# Editing a minibinder against a phage-related protein from Bacteroidia

A phenylalanine on a helix, with lysines and arginines for neighbours, marks the site studied here on a phage-related protein from Bacteroidia. The binder is a helical miniprotein of 85 residues. All structures and binding outcomes are computed, not measured.

Target sequence: MEKPIEVIFLPLAEKFVESIEPKARKKLFQGIRKTKERLIGDWFSKMKGSDGIFEFRFDESGKFYRLFAFWDTEGETETLIAGTHGIAKKTNKTPKDEIRKAERLKREYFEEKKLGDKGN

Starting binder sequence: MVERMLRRLLREMAKALEKAPESVRREFERKADEALREYRGMTVDELRERRGDLLDIVFEVGTSAKVGFRLYEMMVDVLDEKARQ

Predicted complex (target, then binder):
């Protein structure tokens, strides 16, 4: 049996999702749901050369939206798609600084998770 | 039939918003009432054509991304299940 996939939004991703237009948010939610169903396609892919950073891709009203994410497979019952942060851009190219930012947020997530696990 | 199903779904979504700020709950209730009045008497095929409009309730309520995604999932599951009839 496969682990259930659960989704969390890190603070910057939550703010980004709440700030984009409803039609773009709907397309993102469609992509996330398809990923939770373990479908494979163009809306979600790993960034080459990154430390496990993925991006959700969705386009609306002439803007190219990206929401960066990573997997947390350390849990007993779940695989998480943690959204780190998002951007809206006029071109299809993803800046390397955004990938590095997502990698930093991923590290911070796992560091905070370790502190919580060691808490008594 | 369709109205009963939609009313139940909207009631379940309102319960999921139980701990949300009062303004969010009231806005959802207002949108839910509008939806029930607008879609009264629809056939399954008509509801399918208006699926996008029904899903917009989720995005107009102004809740957190996590709760919003949960509501989206609940709505899609019901609408997709209904379409299989």
């Amino acid at each position: 049996m496969e682990k259930p996939i659960e989704v969390i939004f890190l603070p910057l991703a939550e703010k980004f999702v709440e700030s984009i237009e409803p039609k773009a948010r709907k397309k993102l939610f469609q992509g996330i749901r398809k990923t939770k169903e373990r479908l494979i396609g163009d809306w979600f892919s790993k960034m080459k050369g990154s430390d496990g950073i993925f991006e959700f891709r969705f386009d609306e009203s002439g803007k190219f939206y990206r929401l960066f994410a990573f997997w947390d497979t350390e849990g007993e019952t779940e695989t998480l798609i943690a959204g780190t942060h998002g951007i809206a851009k006029k071109t299809n190219k993803t800046p390397k600084d955004e990938i590095r930012k997502a990698e930093r947020l991923k590290r911070e997530y796992f560091e905070e998770k370790k502190l919580g696990d060691k808490g008594n | 039939m369709v109205e009963r199903m939609l009313r139940r779904l909207l009631r379940e979504m309102a319960k999921a918003l139980e701990k949300a700020p009062e303004s969010v709950r009231r806005e959802f209730e207002r949108k839910a009432d509008e939806a029930l009045r607008e879609y009264r008497g629809m056939t399954v095929d008509e509801l399918r054509e208006r699926r996008g409009d029904l899903l917009d309730i989720v995005f107009e309520v102004g809740t957190s991304a996590k709760v919003g995604f949960r509501l989206y999932e609940m709505m899609v599951d019901v609408l997709d299940e209904k379409a299989r009839q």

Every edit is in the binder. Each mutant is made from, and compared with, the best design so far, called the parent sequence.

## A to I at position 65

Q: Does A to I at position 65 help or harm binding?

A: It harms predicted binding. The binder's A65, on helix 4, rests against target F9, E14 and V17 and makes a backbone hydrogen bond to E18. The mutant has no reliable pose, perhaps because branched isoleucine needs more room. Alanine stays.

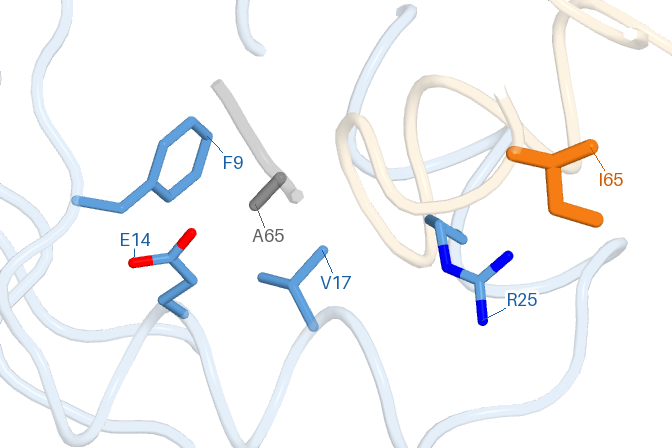
A to I at position 65, laid onto the parent's pose, with the old side chain gray, the new one orange and target F9, E14, V17 and R25 blue. Only one of the repeated predictions is pictured each time, with dashes for its possible hydrogen bonds; only those that persist from model to model count as bonds in the text.

## F to W at position 59

Q: Could F to W at position 59 boost affinity?

A: No, predicted affinity falls. The binder's F59, on helix 3, lies against target R25, K26 and F29, whose hydrocarbon stems and ring suit an aromatic partner. With tryptophan the complex becomes uncertain, suggesting that the larger ring fits poorly. Phenylalanine stays.

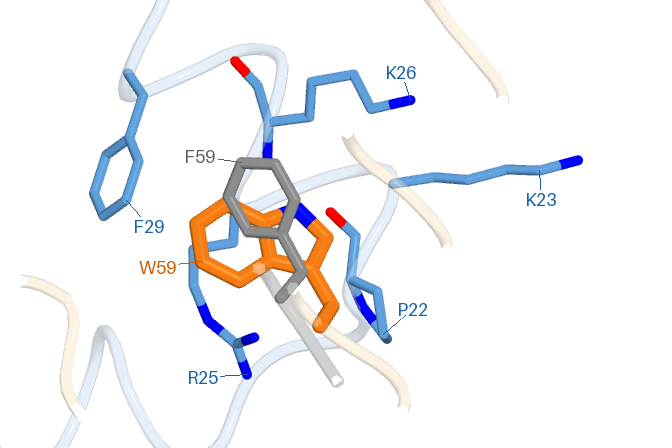
F to W at position 59, overlaid on the parent's pose near target R25, K26 and F29.

## D to W at position 56, S to R at 64, Y to D at 72

Q: Would these edits help or hurt the interaction?

A: They are predicted to hurt and are dropped. In the parent sequence, D56 forms a salt bridge with target K26, loop residue S64 grazes target E14 and E18, and Y72 covers target F29, Q30 and R33. The mutant cannot be placed with confidence, and this comparison singles out no edit.

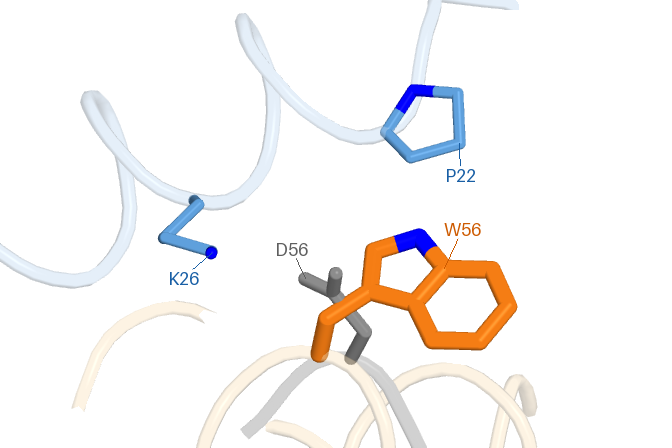
D to W at position 56, overlaid on the parent's pose near target P22 and K26.

## D to H at position 56

Q: Does D to H at position 56 help or harm binding?

A: It harms modelled binding, leaving no dependable pose. Histidine is mostly neutral, so it probably cannot replace the charge pairing between the binder's helix 3 aspartate and target K26. Aspartate stays.

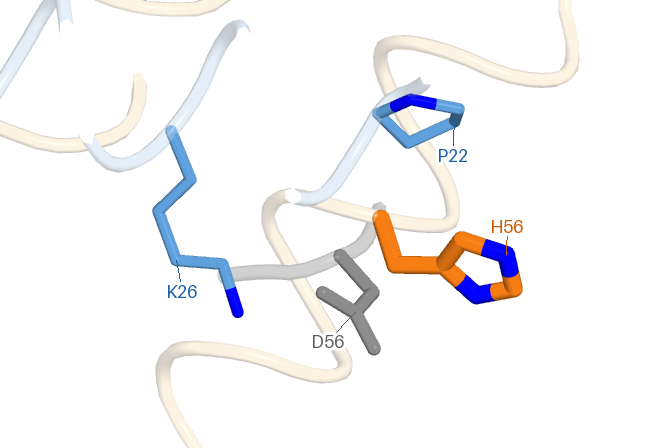
D to H at position 56, overlaid on the parent's pose near target P22 and K26.

## S to R at position 64

Q: Could S to R at position 64 boost affinity on its own?

A: No, it is expected to reduce affinity. The binder's S64 only brushes target E14 and E18. Arginine could in principle pair with those acids, yet the mutant has no convincing pose. The contacts do not explain why, and serine stays.

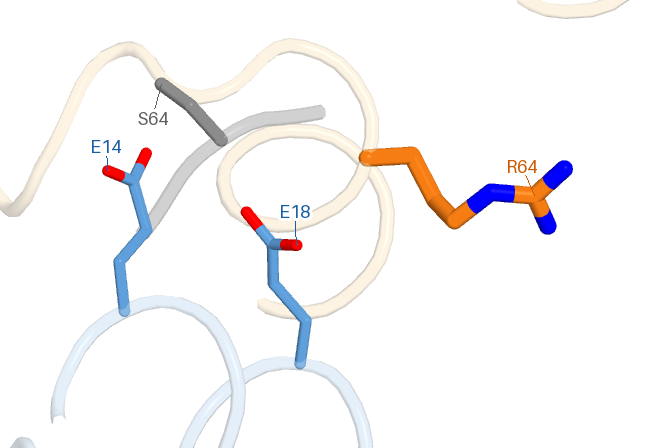
S to R at position 64, overlaid on the parent's pose near target E14 and E18.

## F to E at position 69

Q: Would F to E at position 69 help or hurt the interaction?

A: It hurts in the prediction. The binder's F69, on helix 4, nestles among target F29, I32, R33 and K36. With glutamate the placement is uncertain. Despite the positive charges nearby, this spot probably needs a nonpolar partner, since burying a carboxylate strips away its water. Phenylalanine stays.

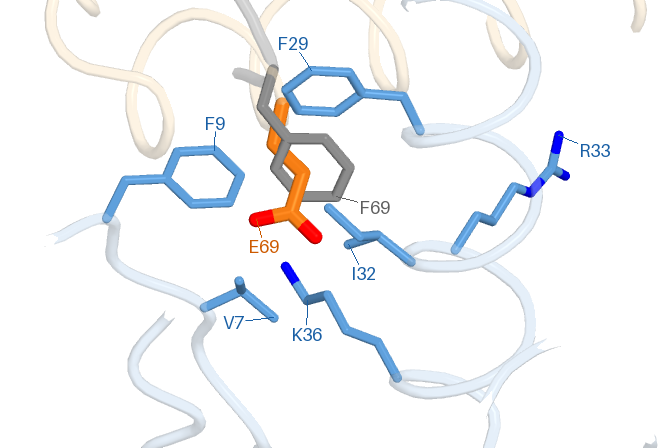
F to E at position 69, with target V7, F9, F29, I32, R33 and K36.

## T to K at position 63, S to L at 64, D to Q at 77

Q: Do these edits help or harm binding?

A: They harm predicted binding and are discarded. The binder's loop residues T63 and S64 skim target E18, with S64 also near E14, while its D77 forms a salt bridge with target R33. No trustworthy pose emerges. Losing that bridge is a plausible cause, but the loop edits may contribute.

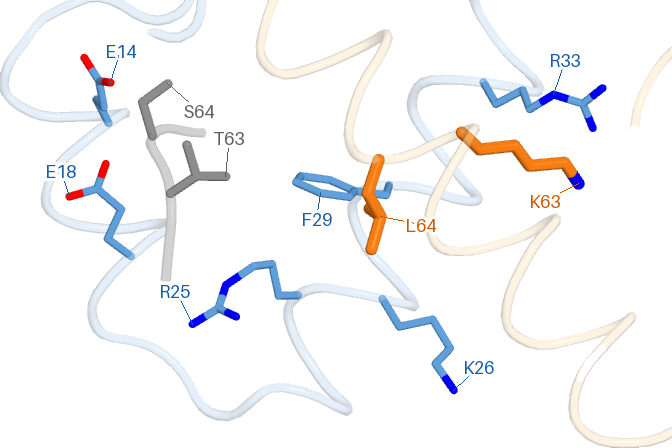
T to K at position 63 and S to L at 64, overlaid on the parent's pose, with target residues including E14 and E18.

## D to Q at position 56, A to I at 65, F to W at 69

Q: Could this combination boost affinity?

A: No, computed affinity drops, and the parent sequence stands. The mutant removes the charge facing target K26 and enlarges the side chains facing target F9 and I32, and its pose is unresolved. Isoleucine at 65 is already unfavorable alone, so this says little about the other edits.

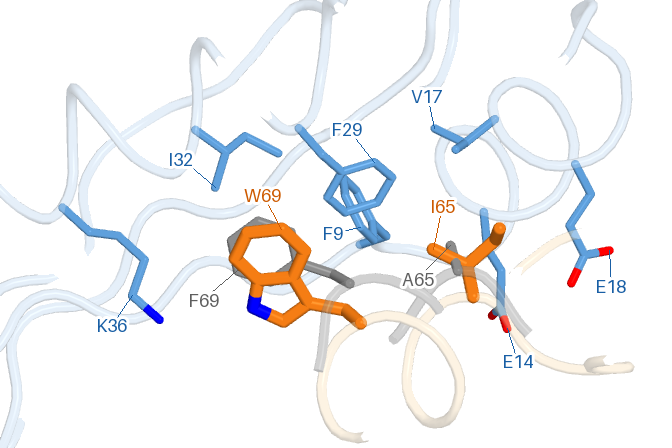
A to I at position 65 and F to W at 69, with target residues including F9, V17, F29 and I32.

## F to Q at position 69

Q: Would F to Q at position 69 help or hurt the interaction?

A: It is predicted to hurt. Glutamine replaces the ring lying against target F29 and I32, and no reliable complex results. Since a neutral polar residue fares poorly too, the trouble with glutamate is probably more than charge: both give up hydrophobic packing. Phenylalanine stays.

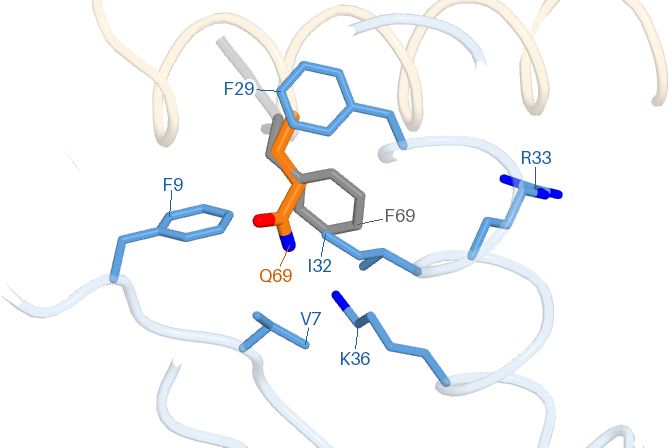
F to Q at position 69, with target V7, F9, F29, I32, R33 and K36.

## V to E at position 76

Q: Does V to E at position 76 help or harm binding?

A: It helps predicted binding greatly. The binder's V76, on helix 4, leans on target R33. Glutamate keeps that contact and adds a salt bridge, probably because its stem can lie along the arginine while its tip reaches the charge. The binder's E60 also gains contact with target P22. This mutant becomes the parent sequence.

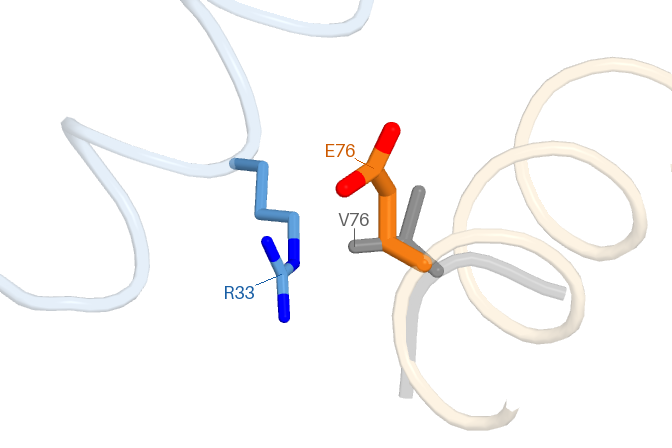
V to E at position 76, with target R33.

## G to S at position 52, A to P at 65, K to I at 82

Q: Could these edits boost affinity?

A: Yes, predicted affinity rises, and all are carried forward. On helix 3, the binder's G52 hardly reaches target K26, whereas S52 hydrogen-bonds to it through backbone and side chain. The binder's P65 keeps alanine's contacts with target F9, E14 and V17, trading a backbone hydrogen bond, here to E14, for packing against E18.

Position 82 has no lasting target contact either way, and the binder's F59 and E60 lose touch with target P22. No single edit can take the credit.

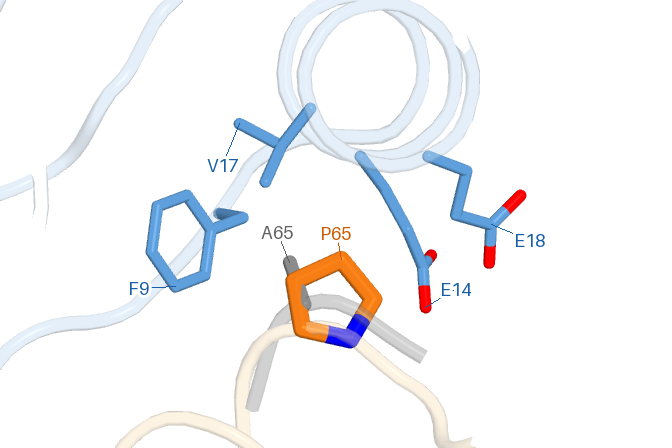
A to P at position 65, with target F9, E14, V17 and E18.

## P to H at position 65, E to Y at 76

Q: Would this pair help or hurt the interaction?

A: It hurts badly in the prediction and is dropped. The binder's P65 fits against target F9, E14, V17 and E18, and its E76 against target R33, but the mutant has no credible pose. Crowding at 65 and lost charge at 76 are both possible causes.

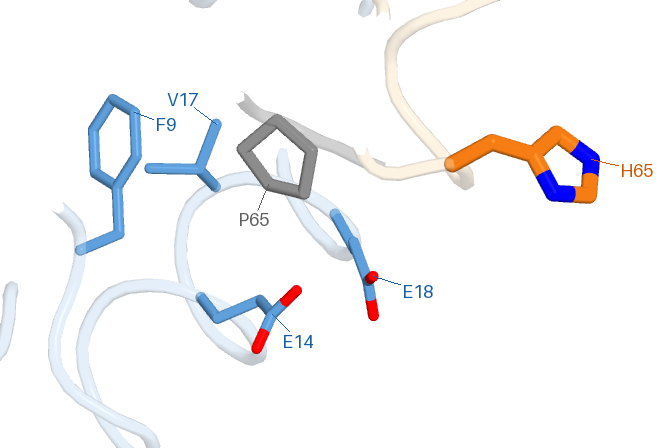
P to H at position 65, overlaid on the parent's pose near target F9, E14, V17 and E18.

## P to A at position 65, Y to F at 72

Q: Do these edits help or harm binding?

A: Neither, really: predicted binding stays about level. The binder's A65 still meets target F9, E14 and V17 and makes a backbone hydrogen bond to E18. Its F72 covers target F29, Q30 and R33 as tyrosine does, suggesting that the hydroxyl matters little. Target R33 gains a salt bridge with binder E76 and loses contact with binder F69. The parent sequence is unchanged.

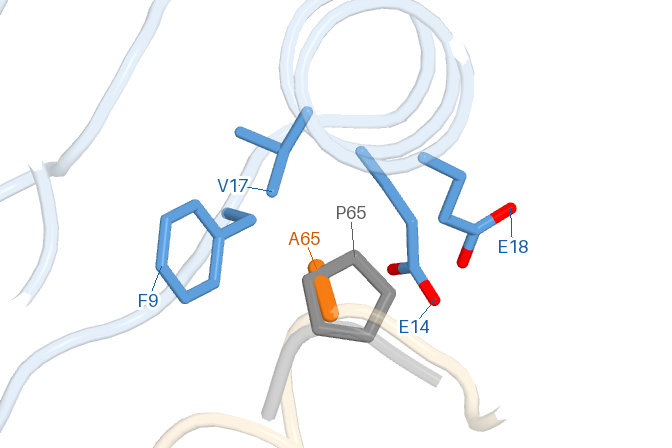
P to A at position 65, with target F9, E14, V17 and E18.

## S to T at position 64, E to Q at 73

Q: Could this pair boost affinity?

A: No, modelled affinity declines, and neither edit is kept. The binder's Q73, on helix 4, still touches target K36 but lacks glutamate's salt bridge. Its T64 brushes target E18 but no longer E14, and its F69 loses target V7 and R33. The missing charge pair is a reasonable suspect, though it is not tested alone.

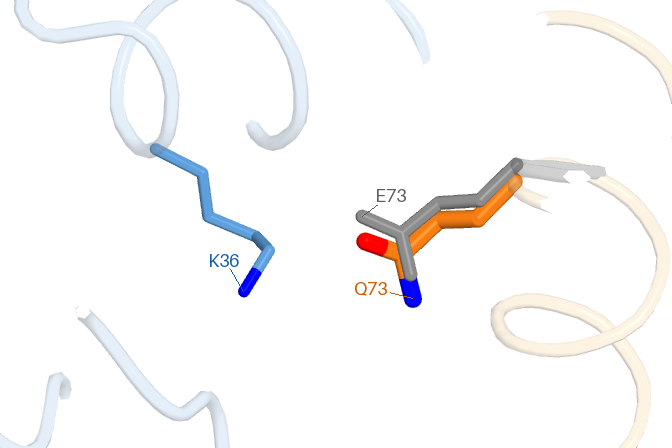
E to Q at position 73, with target K36.

## L to E at position 55

Q: Would L to E at position 55 help or hurt the interaction?

A: It is predicted to hurt severely. The binder's L55, on helix 3, makes no consistent target contact. Glutamate there forms a salt bridge with target K26, and binder E76 gains one with target R33, but binder F59 loses target R25. Leucine may support the binder's own fold, a role that new salt bridges would not replace. Leucine stays.

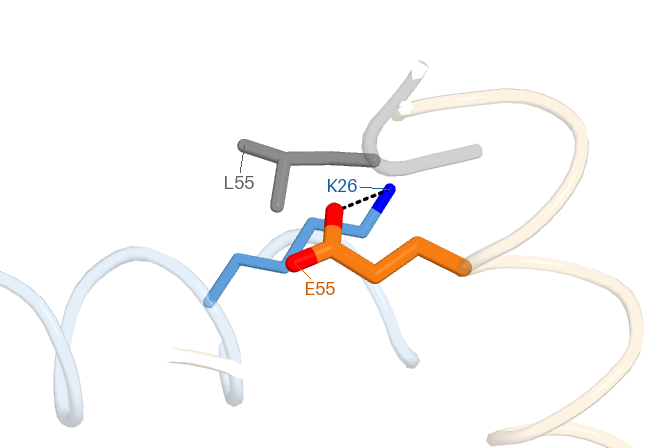
L to E at position 55, with the old binder laid onto the new pose near target K26.

## D to P at position 77

Q: Does D to P at position 77 help or harm binding?

A: It harms computed binding greatly. The binder's D77 forms a salt bridge with target R33, while proline makes no stable target contact. Binder D80 also loses its bridge to that arginine, although binder E76 gains one. Proline lacks a backbone amide hydrogen, so it probably distorts helix 4 as well as removing a charge. Aspartate stays.

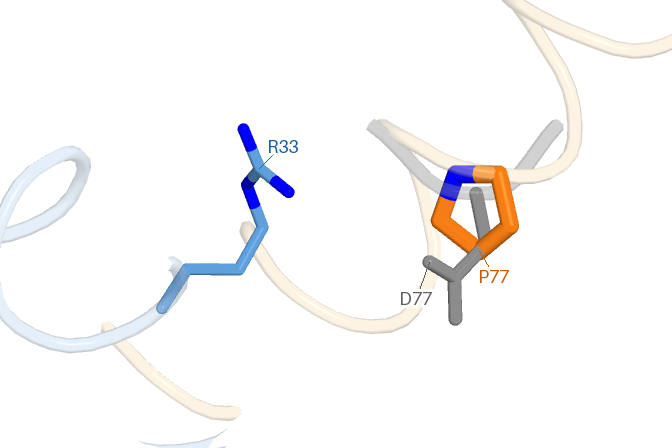
D to P at position 77, with target R33.

## Y to F at position 72, E to V at 76

Q: Could these edits boost affinity?

A: No, they lower predicted affinity and are dropped. The binder's F72 retains contact with target F29, Q30 and R33, and its V76 still touches R33, though its F69 no longer does. Phenylalanine at 72 appears tolerated in an earlier pair, which points tentatively to the loss of negative charge at 76.

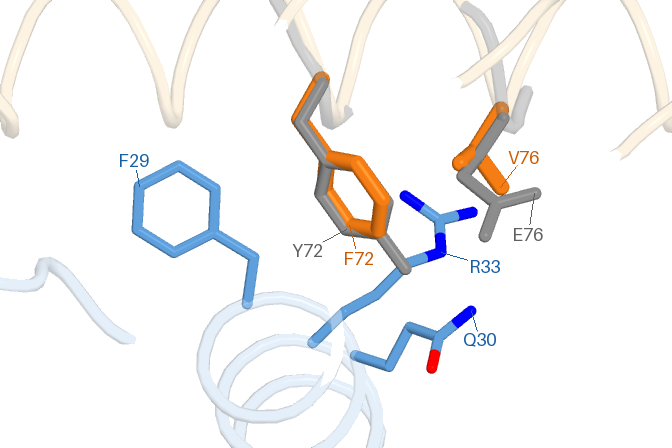
Y to F at position 72 and E to V at 76, with target F29, Q30 and R33.

## R to G at position 40, R to K at 70

Q: Would this pair help or hurt the interaction?

A: It helps in the prediction, and both edits are kept. Position 40 lies on the binder's helix 2 and position 70 on helix 4. Neither holds a steady contact with the target before or after, so the contacts do not explain the gain.

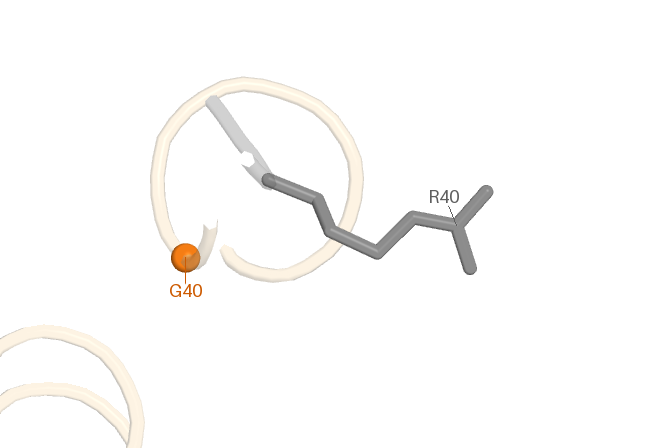
R to G at position 40, with no target residue close enough to be drawn.

## The resulting design

The last mutant is the best overall, with predicted binding far better than the start and a confidently modelled interface. It carries R to G at position 40, G to S at 52, A to P at 65, R to K at 70, V to E at 76 and K to I at 82.

Final binder sequence: MVERMLRRLLREMAKALEKAPESVRREFERKADEALREYGGMTVDELRERRSDLLDIVFEVGTSPKVGFKLYEMMEDVLDEIARQ

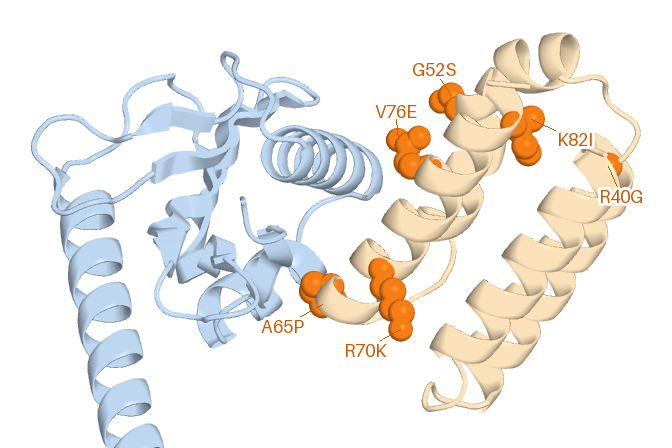
The final complex, with the target pale blue, the binder pale orange and side chains that differ from the start as orange spheres.

## What this target wants from a binder

The predictions favor an aromatic centre around target F29, supplied by binder F59, F69 and Y72, with phenylalanine apparently acceptable at 72. Beside target F9 and V17, they favor a compact residue at binder position 65, either proline or alanine.

Around that centre, they favor acids facing the target's positive charges: binder D56 at target K26, binder E73 at target K36, and binder E76, D77 and D80 at target R33. Glutamate at 76 gives the clearest gain from a single edit, although its salt bridge comes and goes between models. Binder S52 adds hydrogen bonding to target K26.

The predictions disfavor extra bulk at 59 or 65, polar replacements at 69, arginine at 64, loss of the interface acids and proline at 77. They also favor keeping leucine at 55, where glutamate makes a new salt bridge yet predicted binding is far worse.